Designing a nanobody against a halobacterial winged-helix domain

A glutamate on the target's first helix stood in the middle of the binding site, a negative charge beside a patch of methionine, leucine and valine. The target was a winged-helix domain-containing protein from Halobacteria, possibly just one domain of it, and the binder was a nanobody. All structures and binding outcomes here were computed, not measured.

Target sequence: MTMTDLVILEFLDENDLELPPKPLYRNLNRHGHNIGYSTVRGRLPELAEKDLLTKDSDGYYQLTEQGRAYLAGDLNANELETPD

Starting nanobody: EVQLVESGGGLVEAGGSLRLSCVASGLTSSTDVMAWFRQVPGQEREFVSHIRLVSDRAYYADSVKGRFTISRDNAKNAMYLQMNELKPDDTAVYYCAARDLGDYSPRDYKAYKFWGQGTQVTVSS

Co-folded model of the target and the binder:
Amino acid sequence: MTMTDLVILEFLDENDLELPPKPLYRNLNRHGHNIGYSTVRGRLPELAEKDLLTKDSDGYYQLTEQGRAYLAGDLNANELETPD
Amino acid sequence: EVQLVESGGGLVEAGGSLRLSCVASGLTSSTDVMAWFRQVPGQEREFVSHIRLVSDRAYYADSVKGRFTISRDNAKNAMYLQMNELKPDDTAVYYCAARDLGDYSPRDYKAYKFWGQGTQVTVSS
């Protein structure tokens, strides 16, 4: 987990959003989160691998129930490892 | 240097209210959560509430849910805990805490590197 990951998760959670990578990047920067596009695009698949986000067939990402539980403190970061 | 200073503790009758304040200075861009914990002598610090700093979303221990409200005033670098319907079991030293992102849950006191000195809350029956 990185601080960029938390910014992405909390931004999507706060606004109850689903967004593709480029609109997410643009809105993060509009709200003062100065994060590069390649960084945002690179972190989204990692967060989906951890089941904190889900990605639909159109490439939209949104927070999962596990993502909400993580932000609430009901899960540790080490509990997010993907099963083999 | 991160410094946290609590205030607002005191003696109150059961059913009463208190508002705790925590003024923070020196928080870094790595700080993701601030929290309130409480401690009774001889016991570990118990999670009370935490607030996420990007979203301002608040979370509570079950024992205080519906009675306590955590909030922030970013302009004043302050965090608050409004405590209503106080019970004798709420008697403790209350600590303001801040953490940098790590592997521990924000509900675990081991997640927190920075602590205030604490403020005593005593609820009489």

Numbering runs sequentially along each chain and follows no antibody scheme. The glutamate, Glu10, met the binder's CDR2 loop. The binder's Asp32 in CDR1 and Leu101 in CDR3 lay against the target's Met3 and Leu6, while more of CDR2 and CDR3 met a helix end and loop around the target's Leu71 to Asp74. Each mutant was made from the best design so far, called the template, and compared with it.

S105N, in CDR3, gave a large predicted loss. The binder's Ser105 had rested against the target's Gly73 and hydrogen-bonded to its backbone, while its own backbone bonded to the target's Asn76. The mutant could not be placed on the target with confidence. Serine's short hydroxyl can work very close to a backbone, and the longer amide may not have fitted.

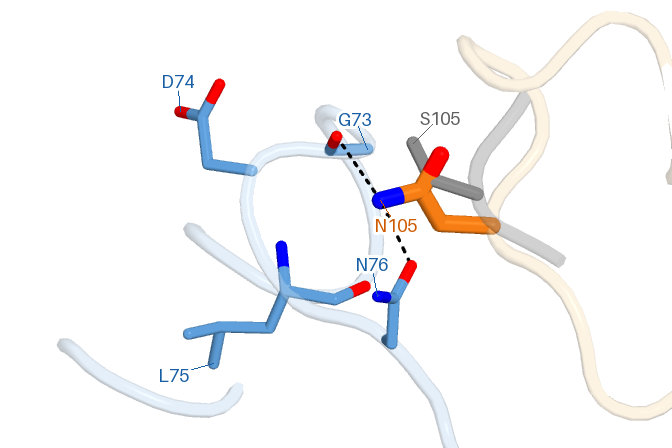
S105N near the target's Gly73 to Asn76, with the old side chain in gray, the new one in orange and target residues in blue. The close-ups each come from a single predicted structure, whose polar contacts are dashed; the text goes by what most predictions agree on, which may be fewer bonds.

R107Y was far inferior by the score. In CDR3, Arg107 had hydrogen-bonded to the backbone of the target's Ala72, leaned on Gly73 and formed a salt bridge with Asp74. No reliable binding arrangement emerged with tyrosine. Its rigid ring may have been hard to accommodate against this turn of the target's chain.

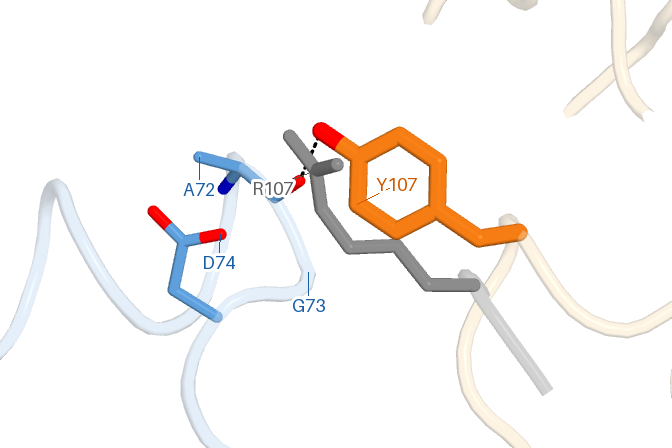
R107Y beside the target's Ala72, Gly73 and Asp74.

S30N was predicted to improve binding, and this mutant became the template. Both serine and asparagine at this CDR1 position only grazed the target's Met3, so the contacts did not explain the gain.

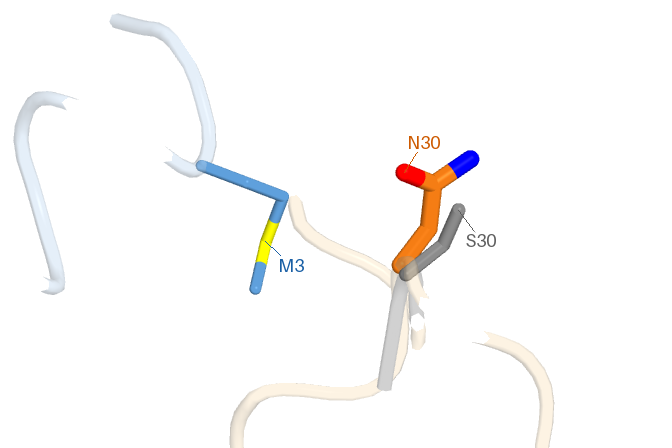
S30N and the target's Met3.

L101E was expected to hurt badly. The template's Leu101 lay across the target's Met1, Thr2, Met3 and Leu6, and with glutamate the modelled complex became uncertain. Burying a carboxylate against a mostly nonpolar surface strips away its water without supplying a partner, which probably accounted for the loss.

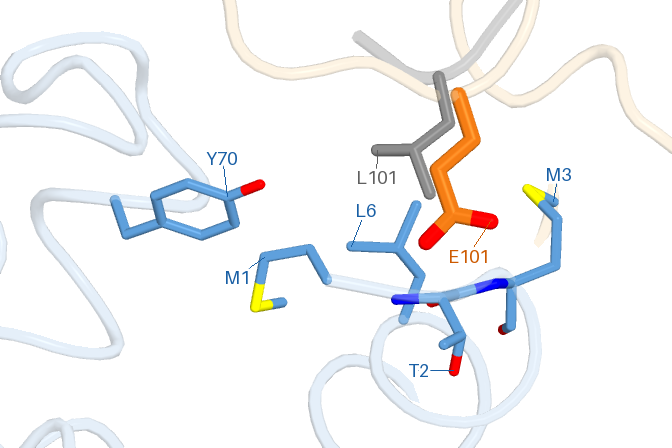
L101E laid onto the earlier design's pose, with the target's Met1, Thr2, Met3, Leu6 and Tyr70.

The CDR2 mutant H50W/R52L/S55Y brought a heavy predicted loss. His50 had hydrogen-bonded to the backbone of the target's Ala72. Arg52 had formed a salt bridge with the target's Glu10 and a hydrogen bond to the Leu71 backbone, and Ser55 had bonded to Glu10 through both side chain and backbone. The mutant had no dependable placement. Two small or midsized polar residues had become large aromatics and a charge had gone, so no single edit could be blamed.

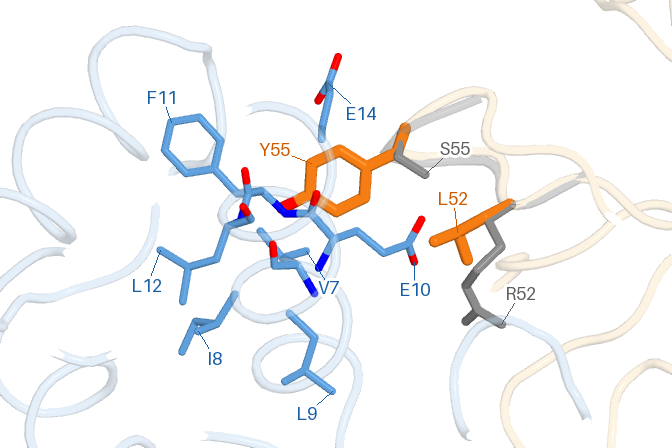
S55Y and R52L laid onto the earlier design's pose, with target residues including Val7, Glu10, Phe11 and Glu14.

R107N left predicted binding about the same, and the template was kept. Asparagine gave up the salt bridge to the target's Asp74, but it still bonded to the Ala72 backbone and added a hydrogen bond to that of Gly73. The charge thus seemed dispensable when a compact amide could serve the backbone. Tyrosine had probably suffered from its shape more than from its neutrality.

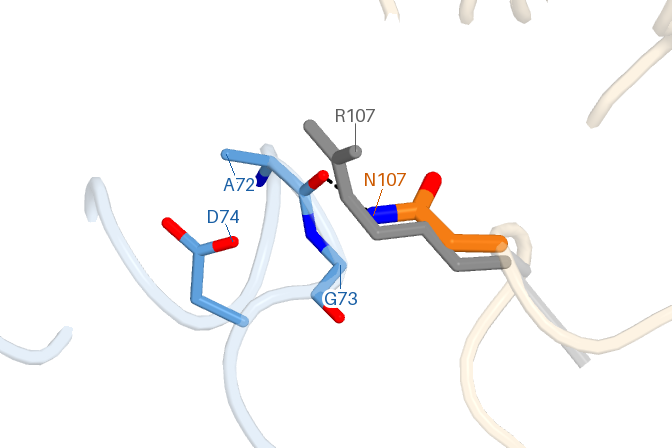
R107N with the target's Ala72, Gly73 and Asp74.

S29I/V54G was inferior by the score. Position 29 in CDR1 merely brushed the target's Met3 before and after. In CDR2, Val54 had nestled against the target's Val7 and Glu10, whereas glycine kept only the backbone hydrogen bond to Glu10. The lost nonpolar contact was the likelier cause, although the two edits were not separated.

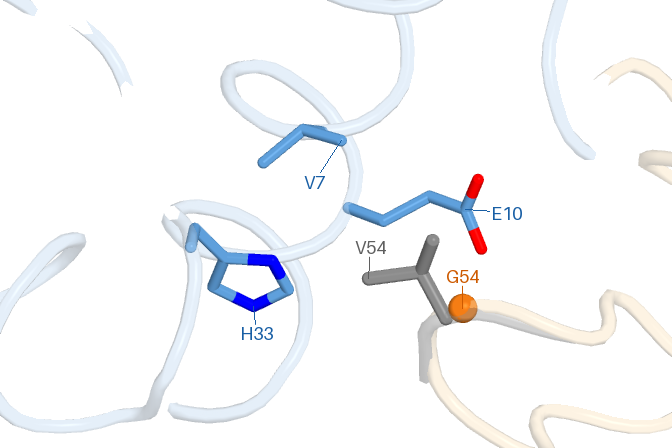
V54G near the target's Val7, Glu10 and His33.

S29N/L53I/L101A was predicted to impair binding. The binder's positions 29 and 53 stayed at the fringe, hardly reaching the target's Met3 and Glu10, respectively. Ala101 still met Met3 but no longer reached Met1, Thr2 or Leu6. This suggested that a methyl group was too small to cover the patch, though the other edits may have contributed.

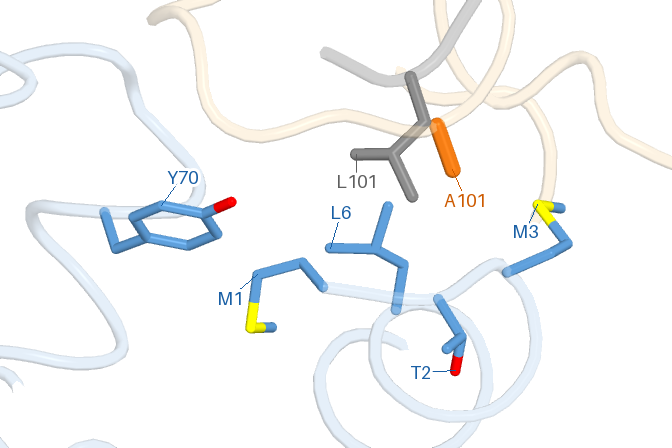
L101A facing the target's Met1, Thr2, Met3, Leu6 and Tyr70.

R52I alone produced a large predicted loss and left the binder's position on the target in doubt. Arg52 had linked two parts of the site, pairing with the target's Glu10 on one helix and bonding to the Leu71 backbone on another, while lying against both residues. Isoleucine offers neither a charge nor a side-chain hydrogen-bond donor, so it presumably could not maintain that link.

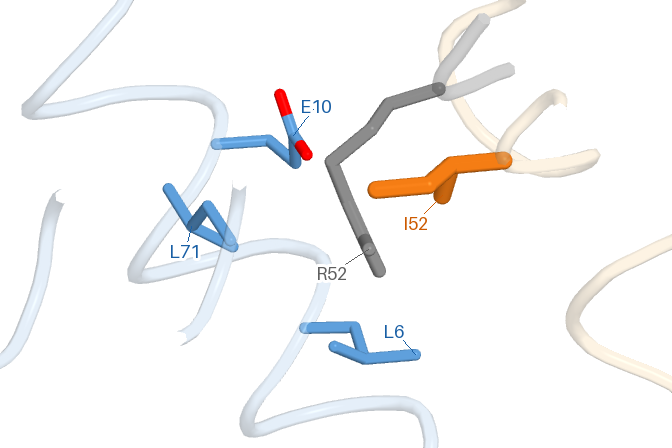
R52I among the target's Leu6, Glu10 and Leu71.

R57K/Y104D/R107N was superior by the score and became the template. In CDR2, Lys57 kept the salt bridge to the target's Asp13, though it lost arginine's packing and backbone hydrogen bond there. Position 104 in CDR3 only skimmed the target's Asn76 as either residue, and Asn107 again bonded to the backbone of Ala72 and Gly73. Since R107N alone had been neutral, the gain presumably involved the other edits or the combination, but the contacts did not show how.

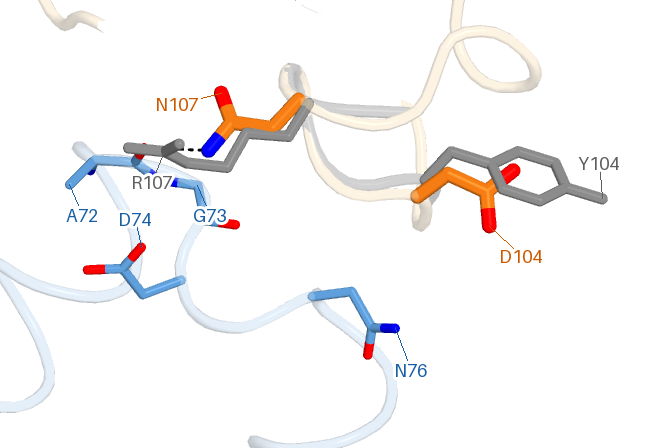
R107N and Y104D with the target's Ala72, Gly73, Asp74 and Asn76.

V54Y/Y59F was expected to hurt severely. Tyr54 kept the contacts with the target's Val7 and Glu10 and reached further, to Phe11 and His33. Phe59, also in CDR2, lay on the target's Leu71 and Ala72 as tyrosine had. However, the binder's Ser55 no longer packed against Glu10. The big ring at 54 may have displaced its neighbour, or the missing hydroxyl at 59 may have mattered. Touching more of the target did not ensure a better prediction.

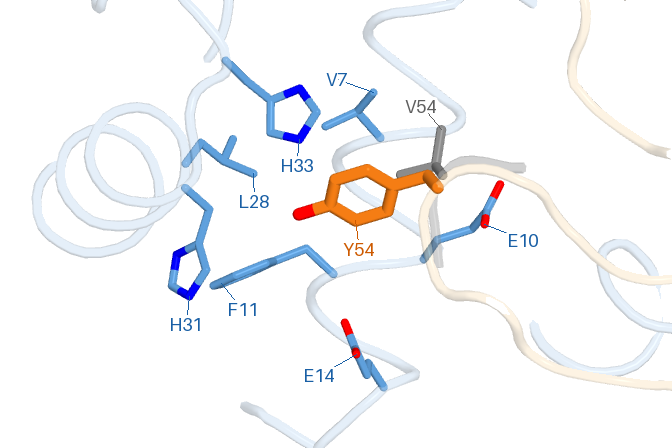
V54Y with target residues including Val7, Glu10, Phe11 and His33.

S105D gave a predicted loss. Aspartate stayed against the target's Gly73 but lost the hydrogen bond to its backbone. Elsewhere, the binder's Asp32 came away from Met3, and Ser55 stopped packing against Glu10. A carboxylate cannot donate a hydrogen bond as serine does, but asparagine can and had also fared poorly, so serine's small size probably mattered as well.

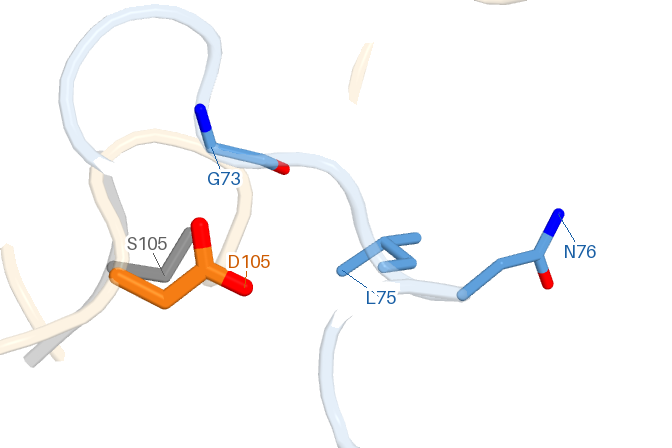
S105D beside the target's Gly73, Leu75 and Asn76.

R52L/V54I was far inferior by the score, and no trustworthy complex was obtained. Val54 had sat against the target's Val7 and Glu10, and isoleucine was a modest change from it. Leucine at 52, however, could not supply arginine's bonds to Glu10 and the Leu71 backbone. Given the result with R52I, losing the arginine was the more plausible cause.

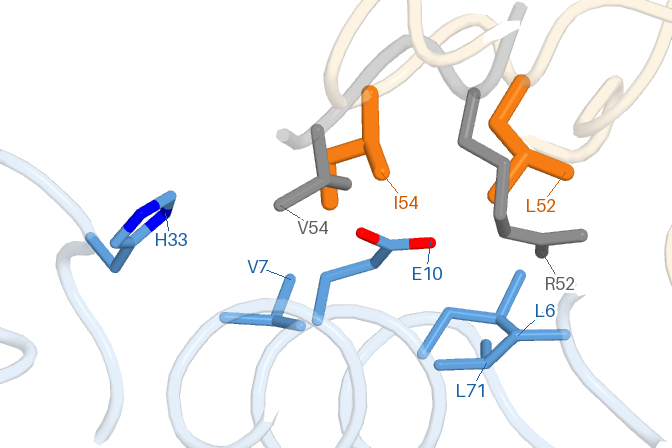
V54I and R52L near the target's Leu6, Val7, Glu10, His33 and Leu71.

V54I/D104G was predicted to improve binding, and it became the template. With Arg52 in place, Ile54 kept valine's contacts with the target's Val7 and Glu10 and extended to Leu6. Gly104 had no persistent contact, where aspartate had just brushed the target's Asn76. One extra carbon filling out the nonpolar patch was an attractive explanation, but removing the aspartate could also have helped.

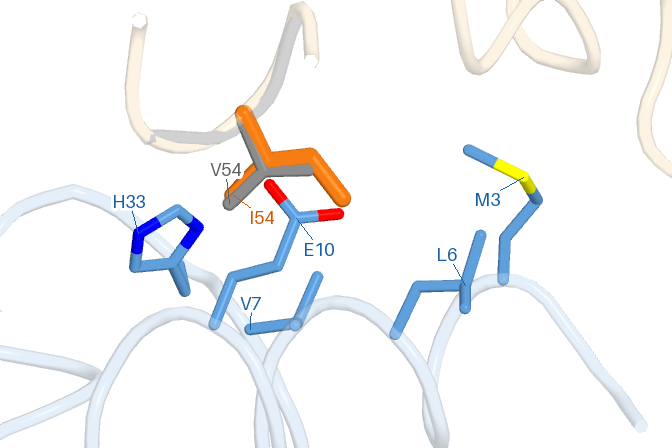
V54I against the target's Met3, Leu6, Val7, Glu10 and His33.

N30G/H50Y/L101M led to a steep predicted loss. Gly30 remained marginal to the target's Met3. Tyr50 hydrogen-bonded to the backbone of the target's Leu71, Ala72 and Gly73, where histidine had bonded only to Leu71, but the binder's Asn107 lost its bond to Ala72. The binder's Met101 covered the target's Thr2, Met3 and Leu6 but missed Met1, and Asp32 lost contact with Met3. Tyrosine may have competed with Asn107 for the same backbone, although any of the edits could have been costly.

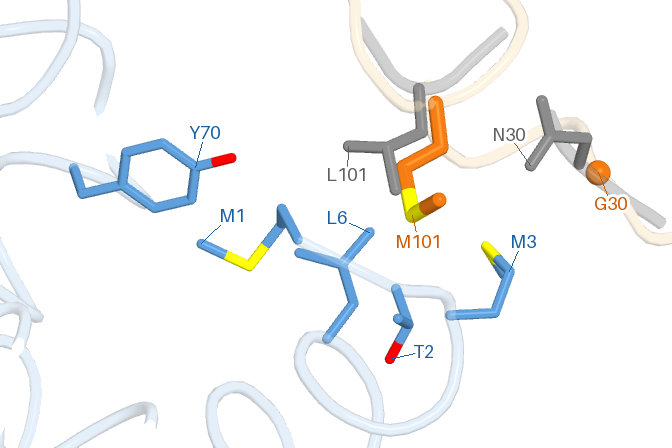
L101M and N30G with the target's Met1, Thr2, Met3, Leu6 and Tyr70.

G104Y made no appreciable difference by the score, so the template kept its glycine. The restored tyrosine made only glancing contact with the target's Asn76. That such different residues were interchangeable suggested that this side chain added little to the interface.

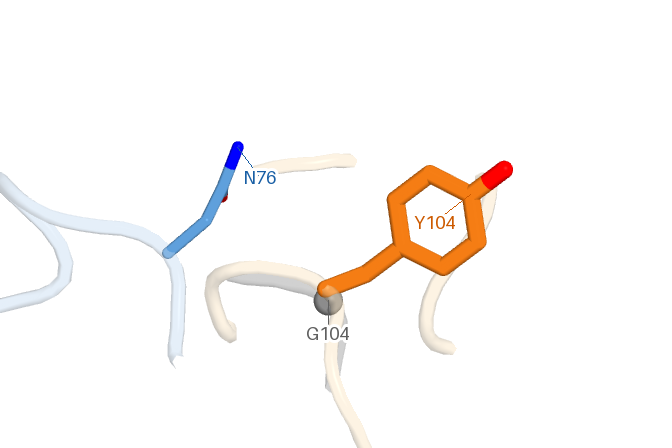
G104Y and the target's Asn76.

Y59I/L101V was predicted to impair binding greatly. Ile59 kept contact with the target's Ala72 but lost Leu71, and the shorter Val101 no longer reached the target's Met1. The binder's Ile54 now touched Met3, while His50 lost its hold on Leu71 and Ala72, and Ser55 its packing on Glu10. Shrinking side chains on both sides of the site may have let the binder shift, with neither edit's share known.

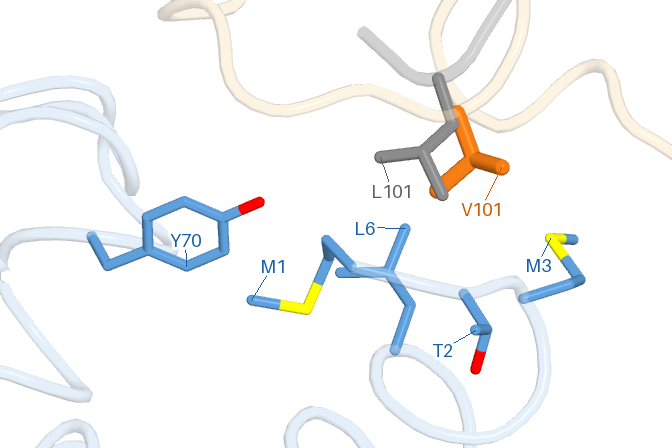
L101V facing the target's Met1, Thr2, Met3, Leu6 and Tyr70.

I54L/P106A was also expected to hurt badly. Leu54 met the same target residues as isoleucine had, Leu6, Val7 and Glu10. In CDR3, Pro106 had rested on the target's Gly73, which alanine scarcely reached, and the binder's Asp32 lost Met3. Proline restricts the backbone and may have held CDR3 in shape, but leucine's different branching could also have fitted less well.

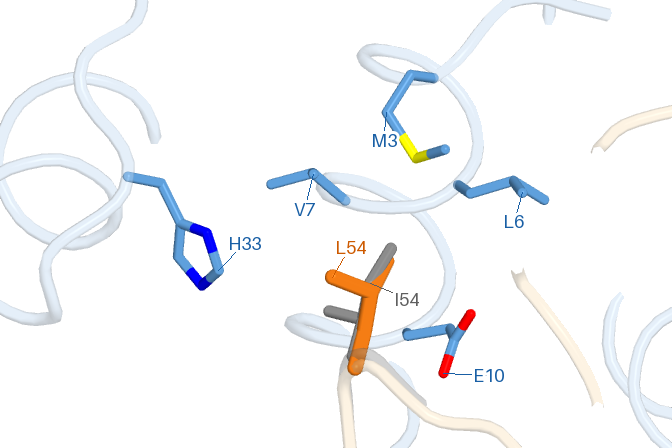
I54L against the target's Met3, Leu6, Val7, Glu10 and His33.

L101K was inferior by the score. Lysine kept contact with the target's Thr2 and Met3 but lost Met1 and Leu6, and the binder's Asp32 again parted from Met3. Its hydrocarbon stem may have partly stood in for leucine, explaining a milder loss than with glutamate, but neither charge seemed to suit this patch.

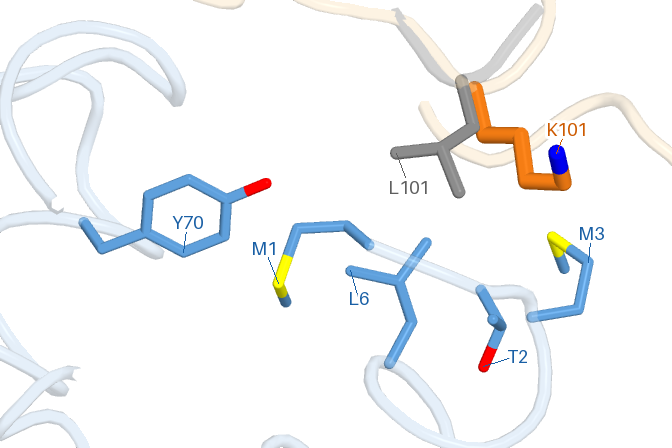
L101K near the target's Met1, Thr2, Met3, Leu6 and Tyr70.

The best design overall was the template made by V54I/D104G. Relative to the start it carried S30N/V54I/R57K/Y104G/R107N. It was far superior by the score, and its interface was predicted with confidence.

Final nanobody: EVQLVESGGGLVEAGGSLRLSCVASGLTSNTDVMAWFRQVPGQEREFVSHIRLISDKAYYADSVKGRFTISRDNAKNAMYLQMNELKPDDTAVYYCAARDLGDGSPNDYKAYKFWGQGTQVTVSS

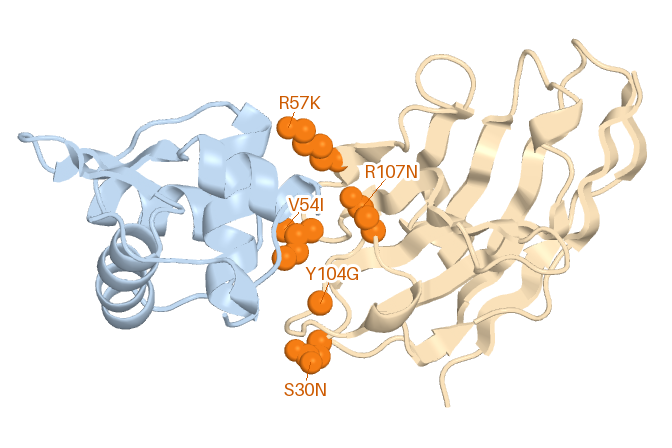
The whole final complex, with the target in pale blue, the binder in pale orange and the side chains that differ from the start as orange spheres.

On the target's acidic helix, the predictions favored the binder's Arg52 bridging Glu10 and the Leu71 backbone, Ser55 hydrogen-bonding to Glu10, and a positive residue at 57 facing Asp13. Over the nonpolar patch from the target's Met1 to Val7, they favored branched, medium-sized hydrocarbon side chains, Leu101 and Ile54, with Asp32 lying alongside. Around the target's Leu71 to Gly73, they favored hydrogen bonds to the backbone from His50, Ser105 and Asn107, backed by packing from Tyr59 and Pro106. The salt bridge to the target's Asp74 appeared optional, and Asn30 was preferred for no visible reason.

The predictions argued against a nonpolar residue at the binder's position 52, a charge at 101, asparagine or aspartate at 105, and tyrosine at 107. Less certainly, because the edits came in groups, they disfavored larger rings at 50 and 55, glycine or tyrosine at 54, smaller side chains at 59 and 101, and the loss of proline at 106.